Interviewer: What is the starting design, and how does it sit? The target is a DUF448 domain-containing protein from the Terrabacteria group, possibly just one domain of it.

The target sequence is: MDEQKIIRKCTACSKELSRDKLIKITVNNQKEVEIMPDSKFFGRSAYICKDIDCIEKAFKKGRIFKILKIKQDETLKEKIRAVLEN

The binder is a nanobody, starting as: QVQLVETGGGLVQPGGSLRLSCTASGFTLSIHTVTWYRQAPGKQRELVAVILSRGGPANYTDSVRGRFTISRDNTKNMVYLQMNSLKPEDTAVYYCNVGARPSWGQGTQVTVSS

Backbone model:
Amino acid sequence: MDEQKIIRKCTACSKELSRDKLIKITVNNQKEVEIMPDSKFFGRSAYICKDIDCIEKAFKKGRIFKILKIKQDETLKEKIRAVLEN
Amino acid sequence: QVQLVETGGGLVQPGGSLRLSCTASGFTLSIHTVTWYRQAPGKQRELVAVILSRGGPANYTDSVRGRFTISRDNTKNMVYLQMNSLKPEDTAVYYCNVGARPSWGQGTQVTVSS
């Protein structure tokens, strides 16, 4: 854990960025999934650059689902993409 | 156990407005992403709007952007969808959901017809 910044690796491109520049996706022990979760939402997390190419790449070959240890979910990519289209 | 109830649907003429409400019992909505979906007859369910936890960013599918506004009131444990400038193609059953839960409530019917 960094003293000054928390650095995380993008699931898709492996670039290391400060956490505030990434999309955080978290799954809790009840298999609920949150995007940019509240600090009280605890669980396994993955990070993706705020960029459509990285989002598409994270869903290829089910990479994001393997990292989060969840089953395929057709709605997750749509939710992440809709947030970026703001 | 999560129970979500959608209300506020109805029959309205084109150009009209409706405000949908999503209420929850059994847990606090403020820490969850809440998503509105809709399903028209013969079509697949589609994402309409999403609001991230703690009043975070809200976003919309292109067909409703500028006309619909999602918001939350954490003091009432509610999420709203304000729908303005309604069009016949907005006719659908509207559902709210949290996270990636597989179960759906009954939804609320919105009908836009002259």

Designer: All structures here are models, and every verdict on binding is a prediction computed from them, not a measurement. Numbering runs sequentially along each chain, with no antibody scheme.

The binder's CDR1 lies along a target strand. Its H32 and T33 hydrogen-bond to target E34, while H32 also rests on target F41 and I31 on target D38. In CDR2, L52 meets target I35, and S53 hydrogen-bonds to the backbone of target D38. Binder T35, Y37, L47, N59 and R65 engage a target helix bearing E78, K79, A82 and E85. This design is the first template, meaning the best so far, on which each step is built and against which it is judged.

Interviewer: The first substitution is I31P, where the binder's isoleucine leans on target D38. What happens?

Designer: The variant is a poorer predicted binder, with no reliable pose. Proline restricts the backbone and removes its amide hydrogen, which may disturb CDR1 beside the residues holding target E34.

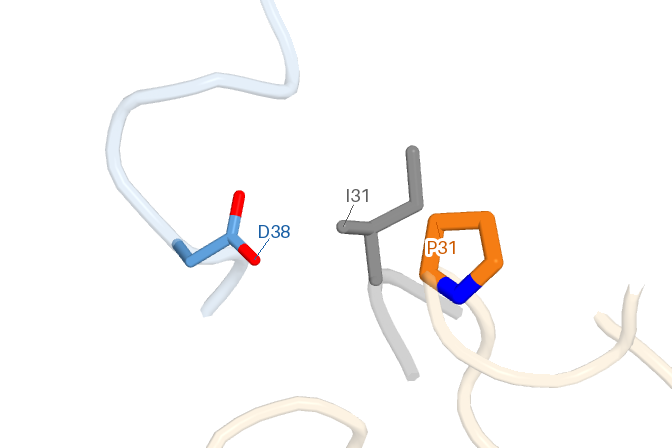
I31P is shown near target D38, with the old side chain gray, the new one orange and target residues blue, as in all the close-ups. Each close-up shows one of several predicted models, with close polar atoms joined by dashes; the text counts only contacts that most of the models share.

Interviewer: What about L52Y with A100F? Binder L52 lies against target I35, and A100, in CDR3, grazes target D73.

Designer: Together they give a far poorer predicted binder that cannot be placed with confidence. Either aromatic ring might crowd the interface, but their effects can't be separated.

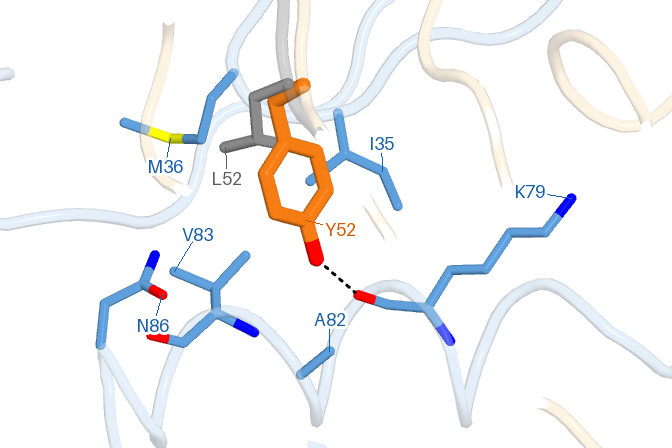
L52Y is shown with target I35, M36, K79, A82 and V83.

Interviewer: Next come S53D and R101L. The binder's serine bonds to the backbone of target D38, and its arginine brushes target E32.

Designer: This is a much poorer predicted binder, again without a dependable pose. The pair adds negative charge and removes positive charge near acidic target residues, which plausibly hurts.

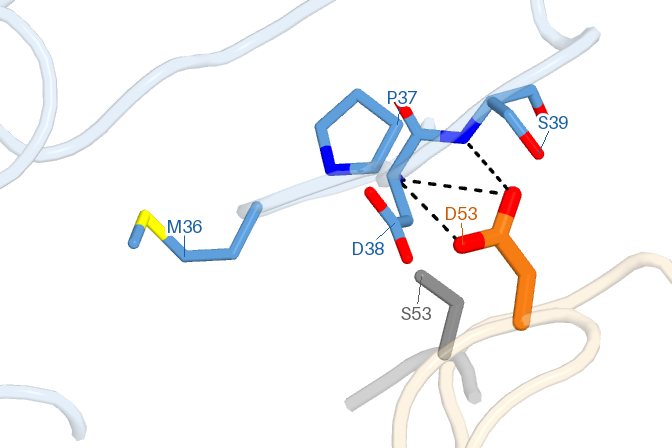
S53D is shown beside target M36, P37, D38 and S39.

Interviewer: And S53R alone, replacing that same backbone-bonding serine?

Designer: It makes a poorer predicted binder than the template. No convincing pose emerges, so contacts can't explain it, and a positive charge near target D38 is apparently not enough in this design.

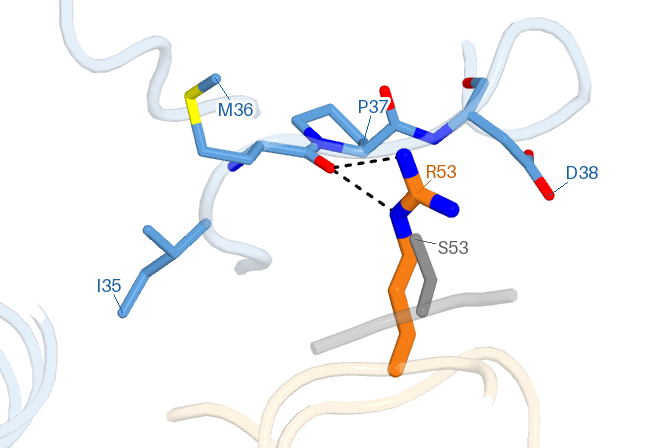
S53R is shown beside target I35, M36, P37 and D38.

Interviewer: Binder R54, in CDR2, only skims target P37. How does R54F fare?

Designer: The result is a far poorer predicted binder with an uncertain placement. So light a contact doesn't account for that, though the arginine's charge may matter beside the loop carrying target D38.

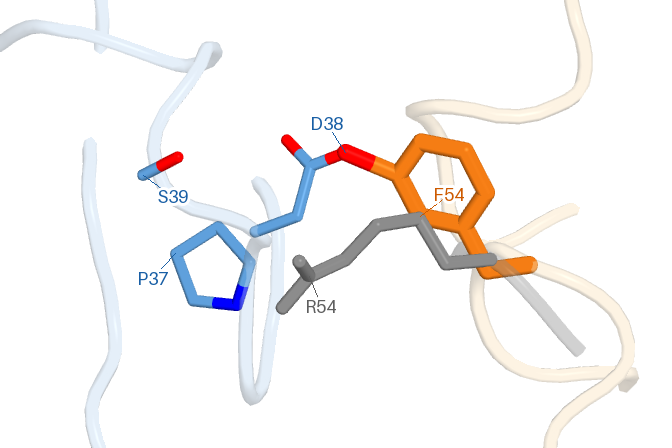
R54F is shown with target P37, D38 and S39.

Interviewer: Binder H32 hydrogen-bonds to target E34 and rests on F41. What does H32R do?

Designer: It yields a better predicted binder and becomes the template. The arginine forms salt bridges with target E32 and E34 and lies against E34 and F41. Histidine is short and mostly neutral, so arginine's reach and steady positive charge probably suit these glutamates better.

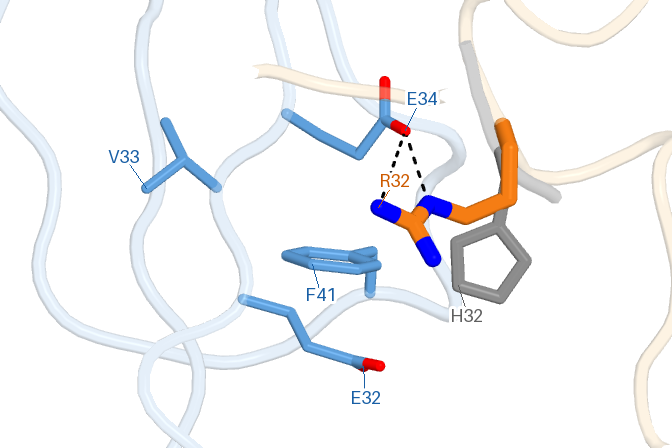
H32R is shown with target E32, V33, E34 and F41.

Interviewer: The next step pairs R32S with T35N. Binder R32 has those salt bridges, and binder T35 sits against target K79.

Designer: That variant is a far poorer predicted binder and has no trustworthy pose. Serine has neither the length nor the charge to span the glutamates, a likely cost, although T35N may contribute.

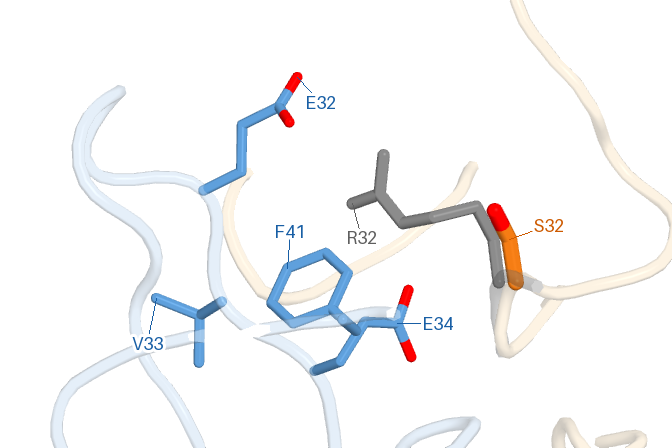
R32S is shown with target E32, V33, E34 and F41, with the variant laid onto the earlier design's pose.

Interviewer: What of R32E with N97E? The same arginine changes, along with binder N97, which has no lasting target contact.

Designer: A much poorer predicted binder comes out, with its position unresolved. Glutamate at binder position 32 would face the target's own glutamates, so repulsion is a reasonable guess. The share due to N97E is unknown.

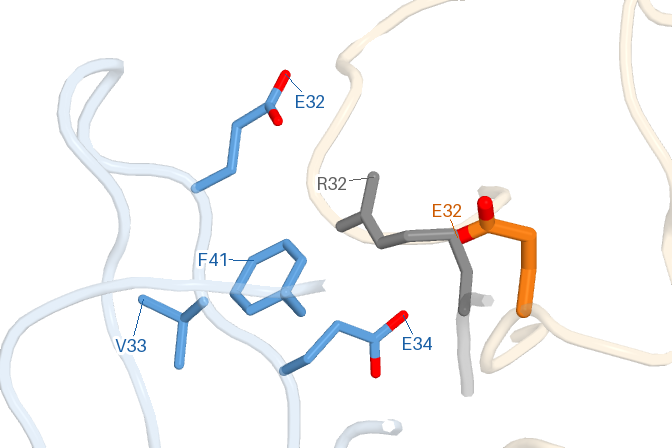
R32E is shown with target E32, V33, E34 and F41.

Interviewer: In the current template, binder R54 forms a salt bridge with target D38. How does R54V compare?

Designer: It is a far poorer predicted binder, lacking a settled pose. Valine cannot pair with aspartate, and neither could phenylalanine, so both results suggest this position needs something arginine supplies, probably charge with reach.

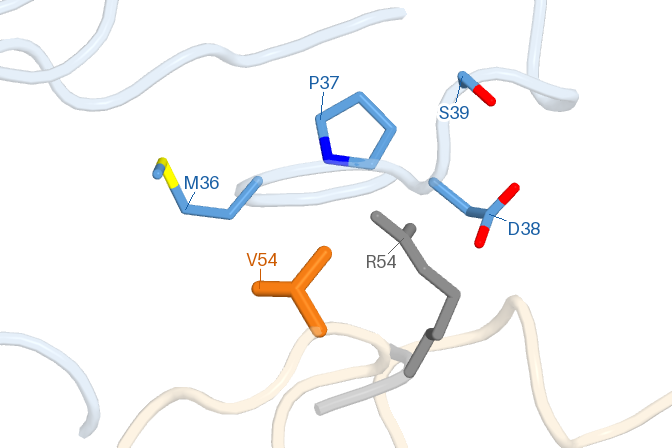
R54V is shown with target M36, P37, D38 and S39.

Interviewer: Now T33I and N59L. Binder T33 bonds to target E34 through both backbone and side chain, and binder N59 lies on target A82 and E85.

Designer: The pair makes a poorer predicted binder, and the model can't place it reliably. Both substitutions trade a polar group for hydrocarbon near a target glutamate. Losing the threonine hydroxyl may matter, but this step doesn't isolate it.

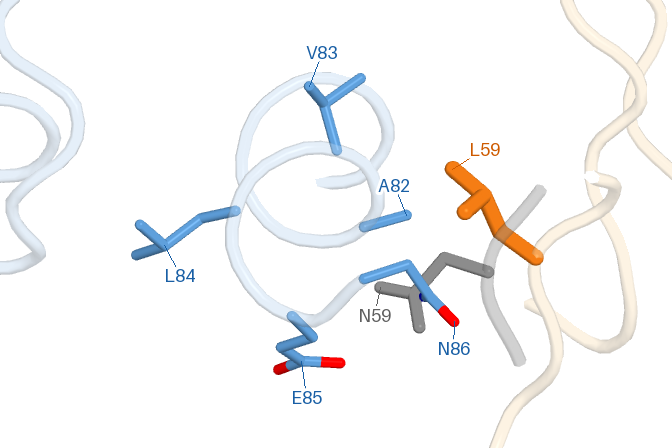
N59L is shown along target A82, V83, L84, E85 and N86.

Interviewer: Binder A100 now sits against target V33 and D73. What comes of A100L?

Designer: We get a better predicted binder, which takes over as the template. Leucine keeps those contacts and also reaches target L76, probably filling hydrophobic space that alanine leaves open. The gain comes despite the loss of a backbone hydrogen bond from binder A58 to target N86.

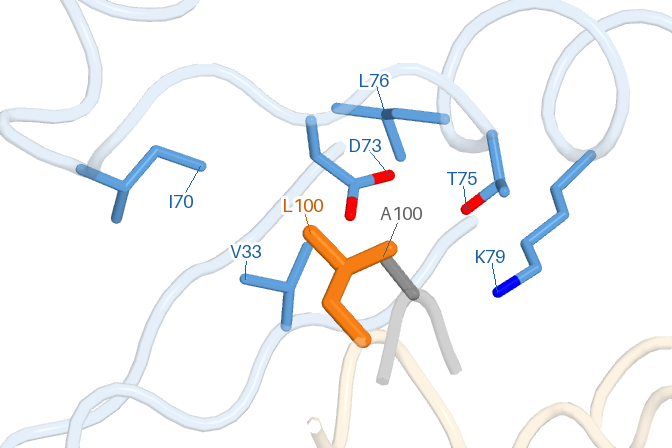
A100L is shown among target V33, I70, D73, T75, L76 and K79.

Interviewer: Binder A58 is left in faint contact with target A82 and E85. What about A58T?

Designer: It is about equal as a predicted binder, so the template stays. Threonine hydrogen-bonds to target N86 through backbone and side chain, and binder P57 settles against target A82 and N86. Bonds at the target's very end may add little, perhaps because water competes for them.

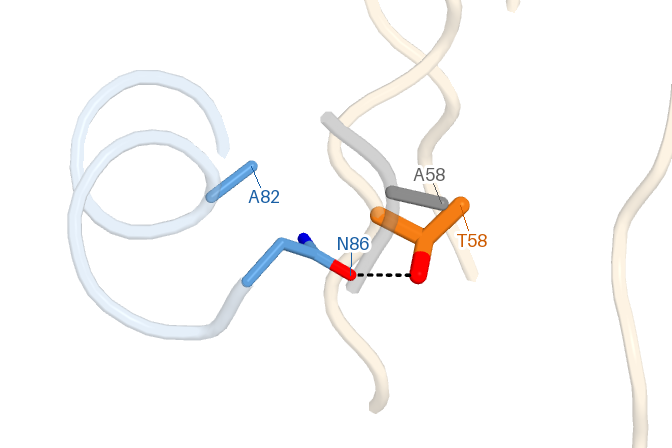
A58T is shown with target A82 and N86.

Interviewer: Then L52K with R54K. Binder L52 contacts target I35 and A82, while R54 pairs with target D38 and lies near the like-charged target K40.

Designer: This is a far poorer predicted binder, with no firm pose. Lysine at 52 would bring a charge into a hydrophobic patch, which seems costly. Lysine at 54 keeps the charge but changes the bonding geometry, and I can't apportion the damage.

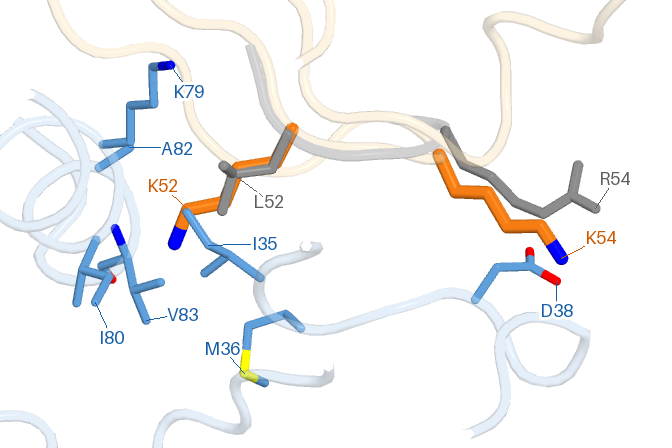
L52K and R54K are shown with target I35, M36, D38, K79, A82 and V83, with the variant laid onto the earlier design's pose.

Interviewer: In this template, binder S53 only brushes the target from I35 to D38. What does S53E do?

Designer: It gives a much poorer predicted binder that finds no clear placement. As with the earlier aspartate, a negative charge may be unwelcome near target D38 and the backbone carbonyls, and here no second substitution clouds the result.

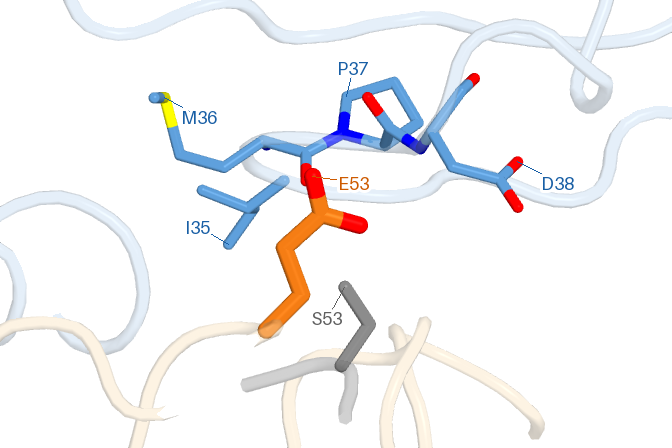
S53E is shown beside target I35, M36, P37 and D38.

Interviewer: How about R32Y with R54S? Binder R32 holds target E32, E34 and F41, and binder R54 holds target D38.

Designer: The outcome is a far poorer predicted binder, without a credible pose. Neither replacement can form a salt bridge, which probably undermines the hold on the target's acidic face, though tyrosine isn't tested alone.

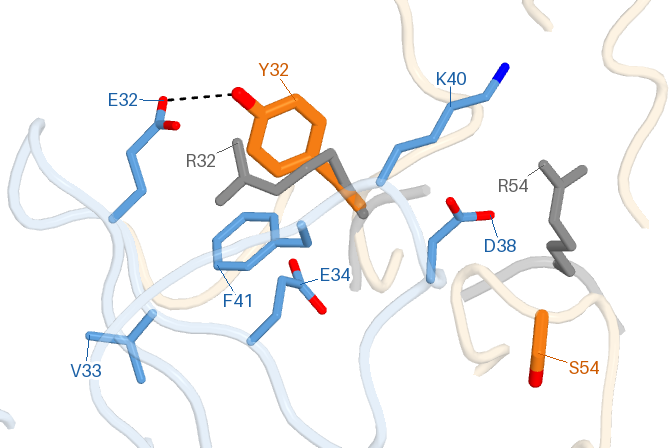
R32Y and R54S are shown with target E32, V33, E34, D38, K40 and F41.

Interviewer: Next is S53R with R101N. Binder S53 has just that light touch on the target loop, and binder R101 has no stable contact.

Designer: This one is a better predicted binder, and both substitutions enter the template. Binder R53 hydrogen-bonds to the backbone of target M36, while N101 makes no lasting contact. Binder P57 comes to rest on target A82, and R54 is no longer close to target K40.

Arginine can donate hydrogen bonds to backbone carbonyls, which may help. Yet S53R alone made the starting design a poorer predicted binder. The difference could lie in H32R and A100L, in R101N, or in their combination, so neither new substitution gets sole credit.

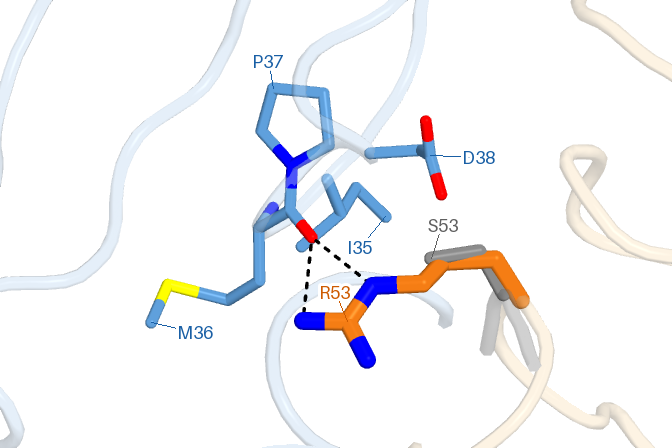
S53R is shown with target I35, M36, P37 and D38.

Interviewer: Binder T35 lies against target K79. What is the effect of T35W?

Designer: It leaves a poorer predicted binder. Tryptophan touches target I35 as well as K79, but its neighbors rearrange. Binder T33 loses its side-chain bond to target E34, Y37 trades its bond to target K79 for simple contact, and V50 leaves that lysine. New bonds from binder T33 and N59 to the backbones of target I35 and A82, respectively, apparently don't compensate. The ring is probably too bulky here.

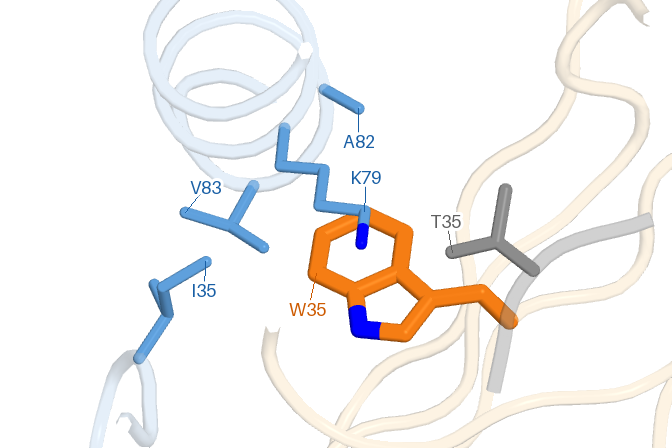
T35W is shown with target I35, K79, A82 and V83.

Interviewer: And T33I by itself, at the binder threonine that bonds to target E34 by backbone and side chain?

Designer: That is a far poorer predicted binder. Isoleucine keeps the backbone bond and touches target I35, but has no hydroxyl for E34. Binder L52 loses target I35, Y37 switches its hydrogen bond from target K79 to E78, and V50 shifts from target K79 to A82. Threonine's hydroxyl and small size likely both help seat the interface.

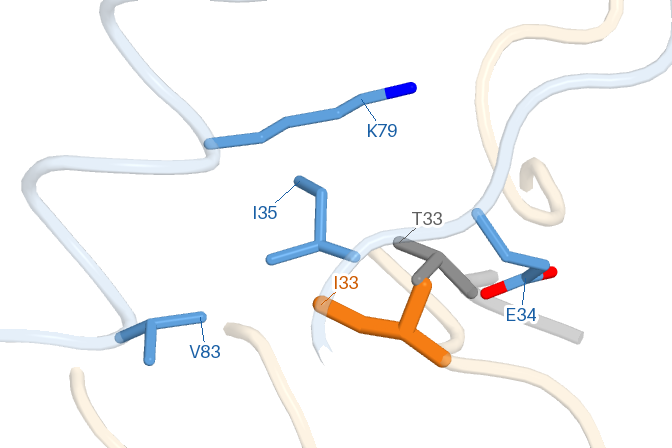
T33I is shown with target E34, I35, K79 and V83.

Interviewer: What about T33Y, at that same partner of target E34?

Designer: Tyrosine also makes a much poorer predicted binder, with no dependable pose. It has a hydroxyl, but at the far end of a large ring, presumably out of position to do threonine's job.

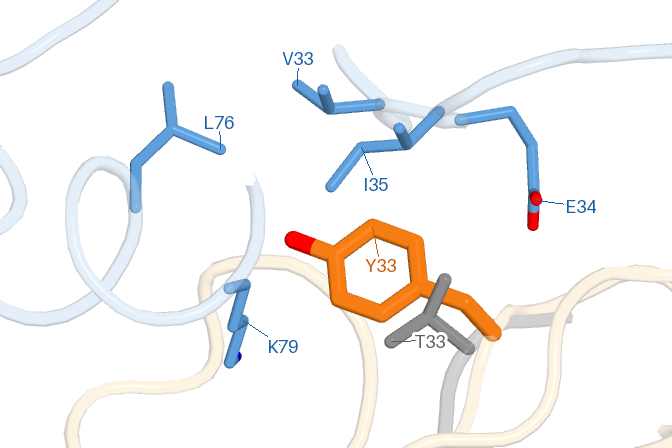
T33Y is shown with target V33, E34, I35, L76 and K79.

Interviewer: Which design is best overall?

Designer: The template carrying H32R, S53R, A100L and R101N. It is a far better predicted binder than the start, though its modeled interface is only moderately confident.

Its sequence is: QVQLVETGGGLVQPGGSLRLSCTASGFTLSIRTVTWYRQAPGKQRELVAVILRRGGPANYTDSVRGRFTISRDNTKNMVYLQMNSLKPEDTAVYYCNVGLNPSWGQGTQVTVSS

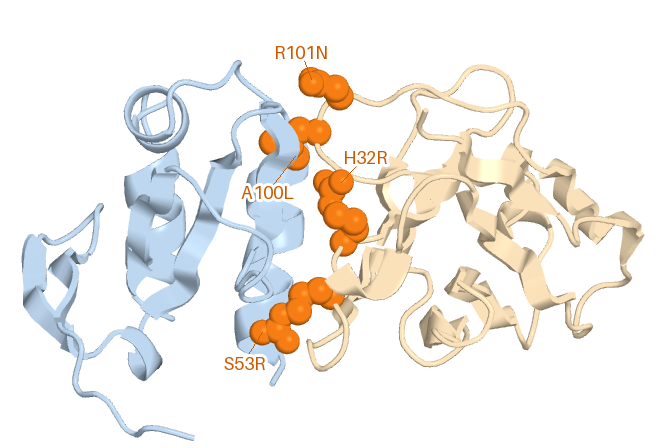
The whole final complex is shown with the target pale blue, the binder pale orange and side chains that differ from the start as orange spheres.

Interviewer: So what does this target want from a binder?

Designer: The predictions favor positive charge toward its acidic strand and loop. That means arginine at binder position 32 for target E32 and E34, and keeping arginine at 54, near target D38, although that salt bridge isn't a steady feature of every model. Arginine at 53 reaches the backbone of target M36, but is favored only alongside the other retained substitutions. Position 33 suits threonine, small and able to hydrogen-bond to target E34.

They also favor moderately sized hydrophobic side chains between the strand and the helix. Binder L100 covers target V33, L76 and K79, and L52 covers target I35, A82 and V83. Around target K79, the final model keeps a compact binder T35, contacts from L47 and V50, and hydrogen bonds from Y37 and the G99 backbone.

They disfavor proline at binder position 31, larger side chains at 33, tryptophan at 35, negative charge at 53 and hydrophobic replacements at 54. Paired substitutions also caution, less directly, against removing the arginine at 32 or putting charge or a ring at 52. Extra contacts alone don't ensure a better predicted binder, especially when they displace the existing bonds to target E34 and K79.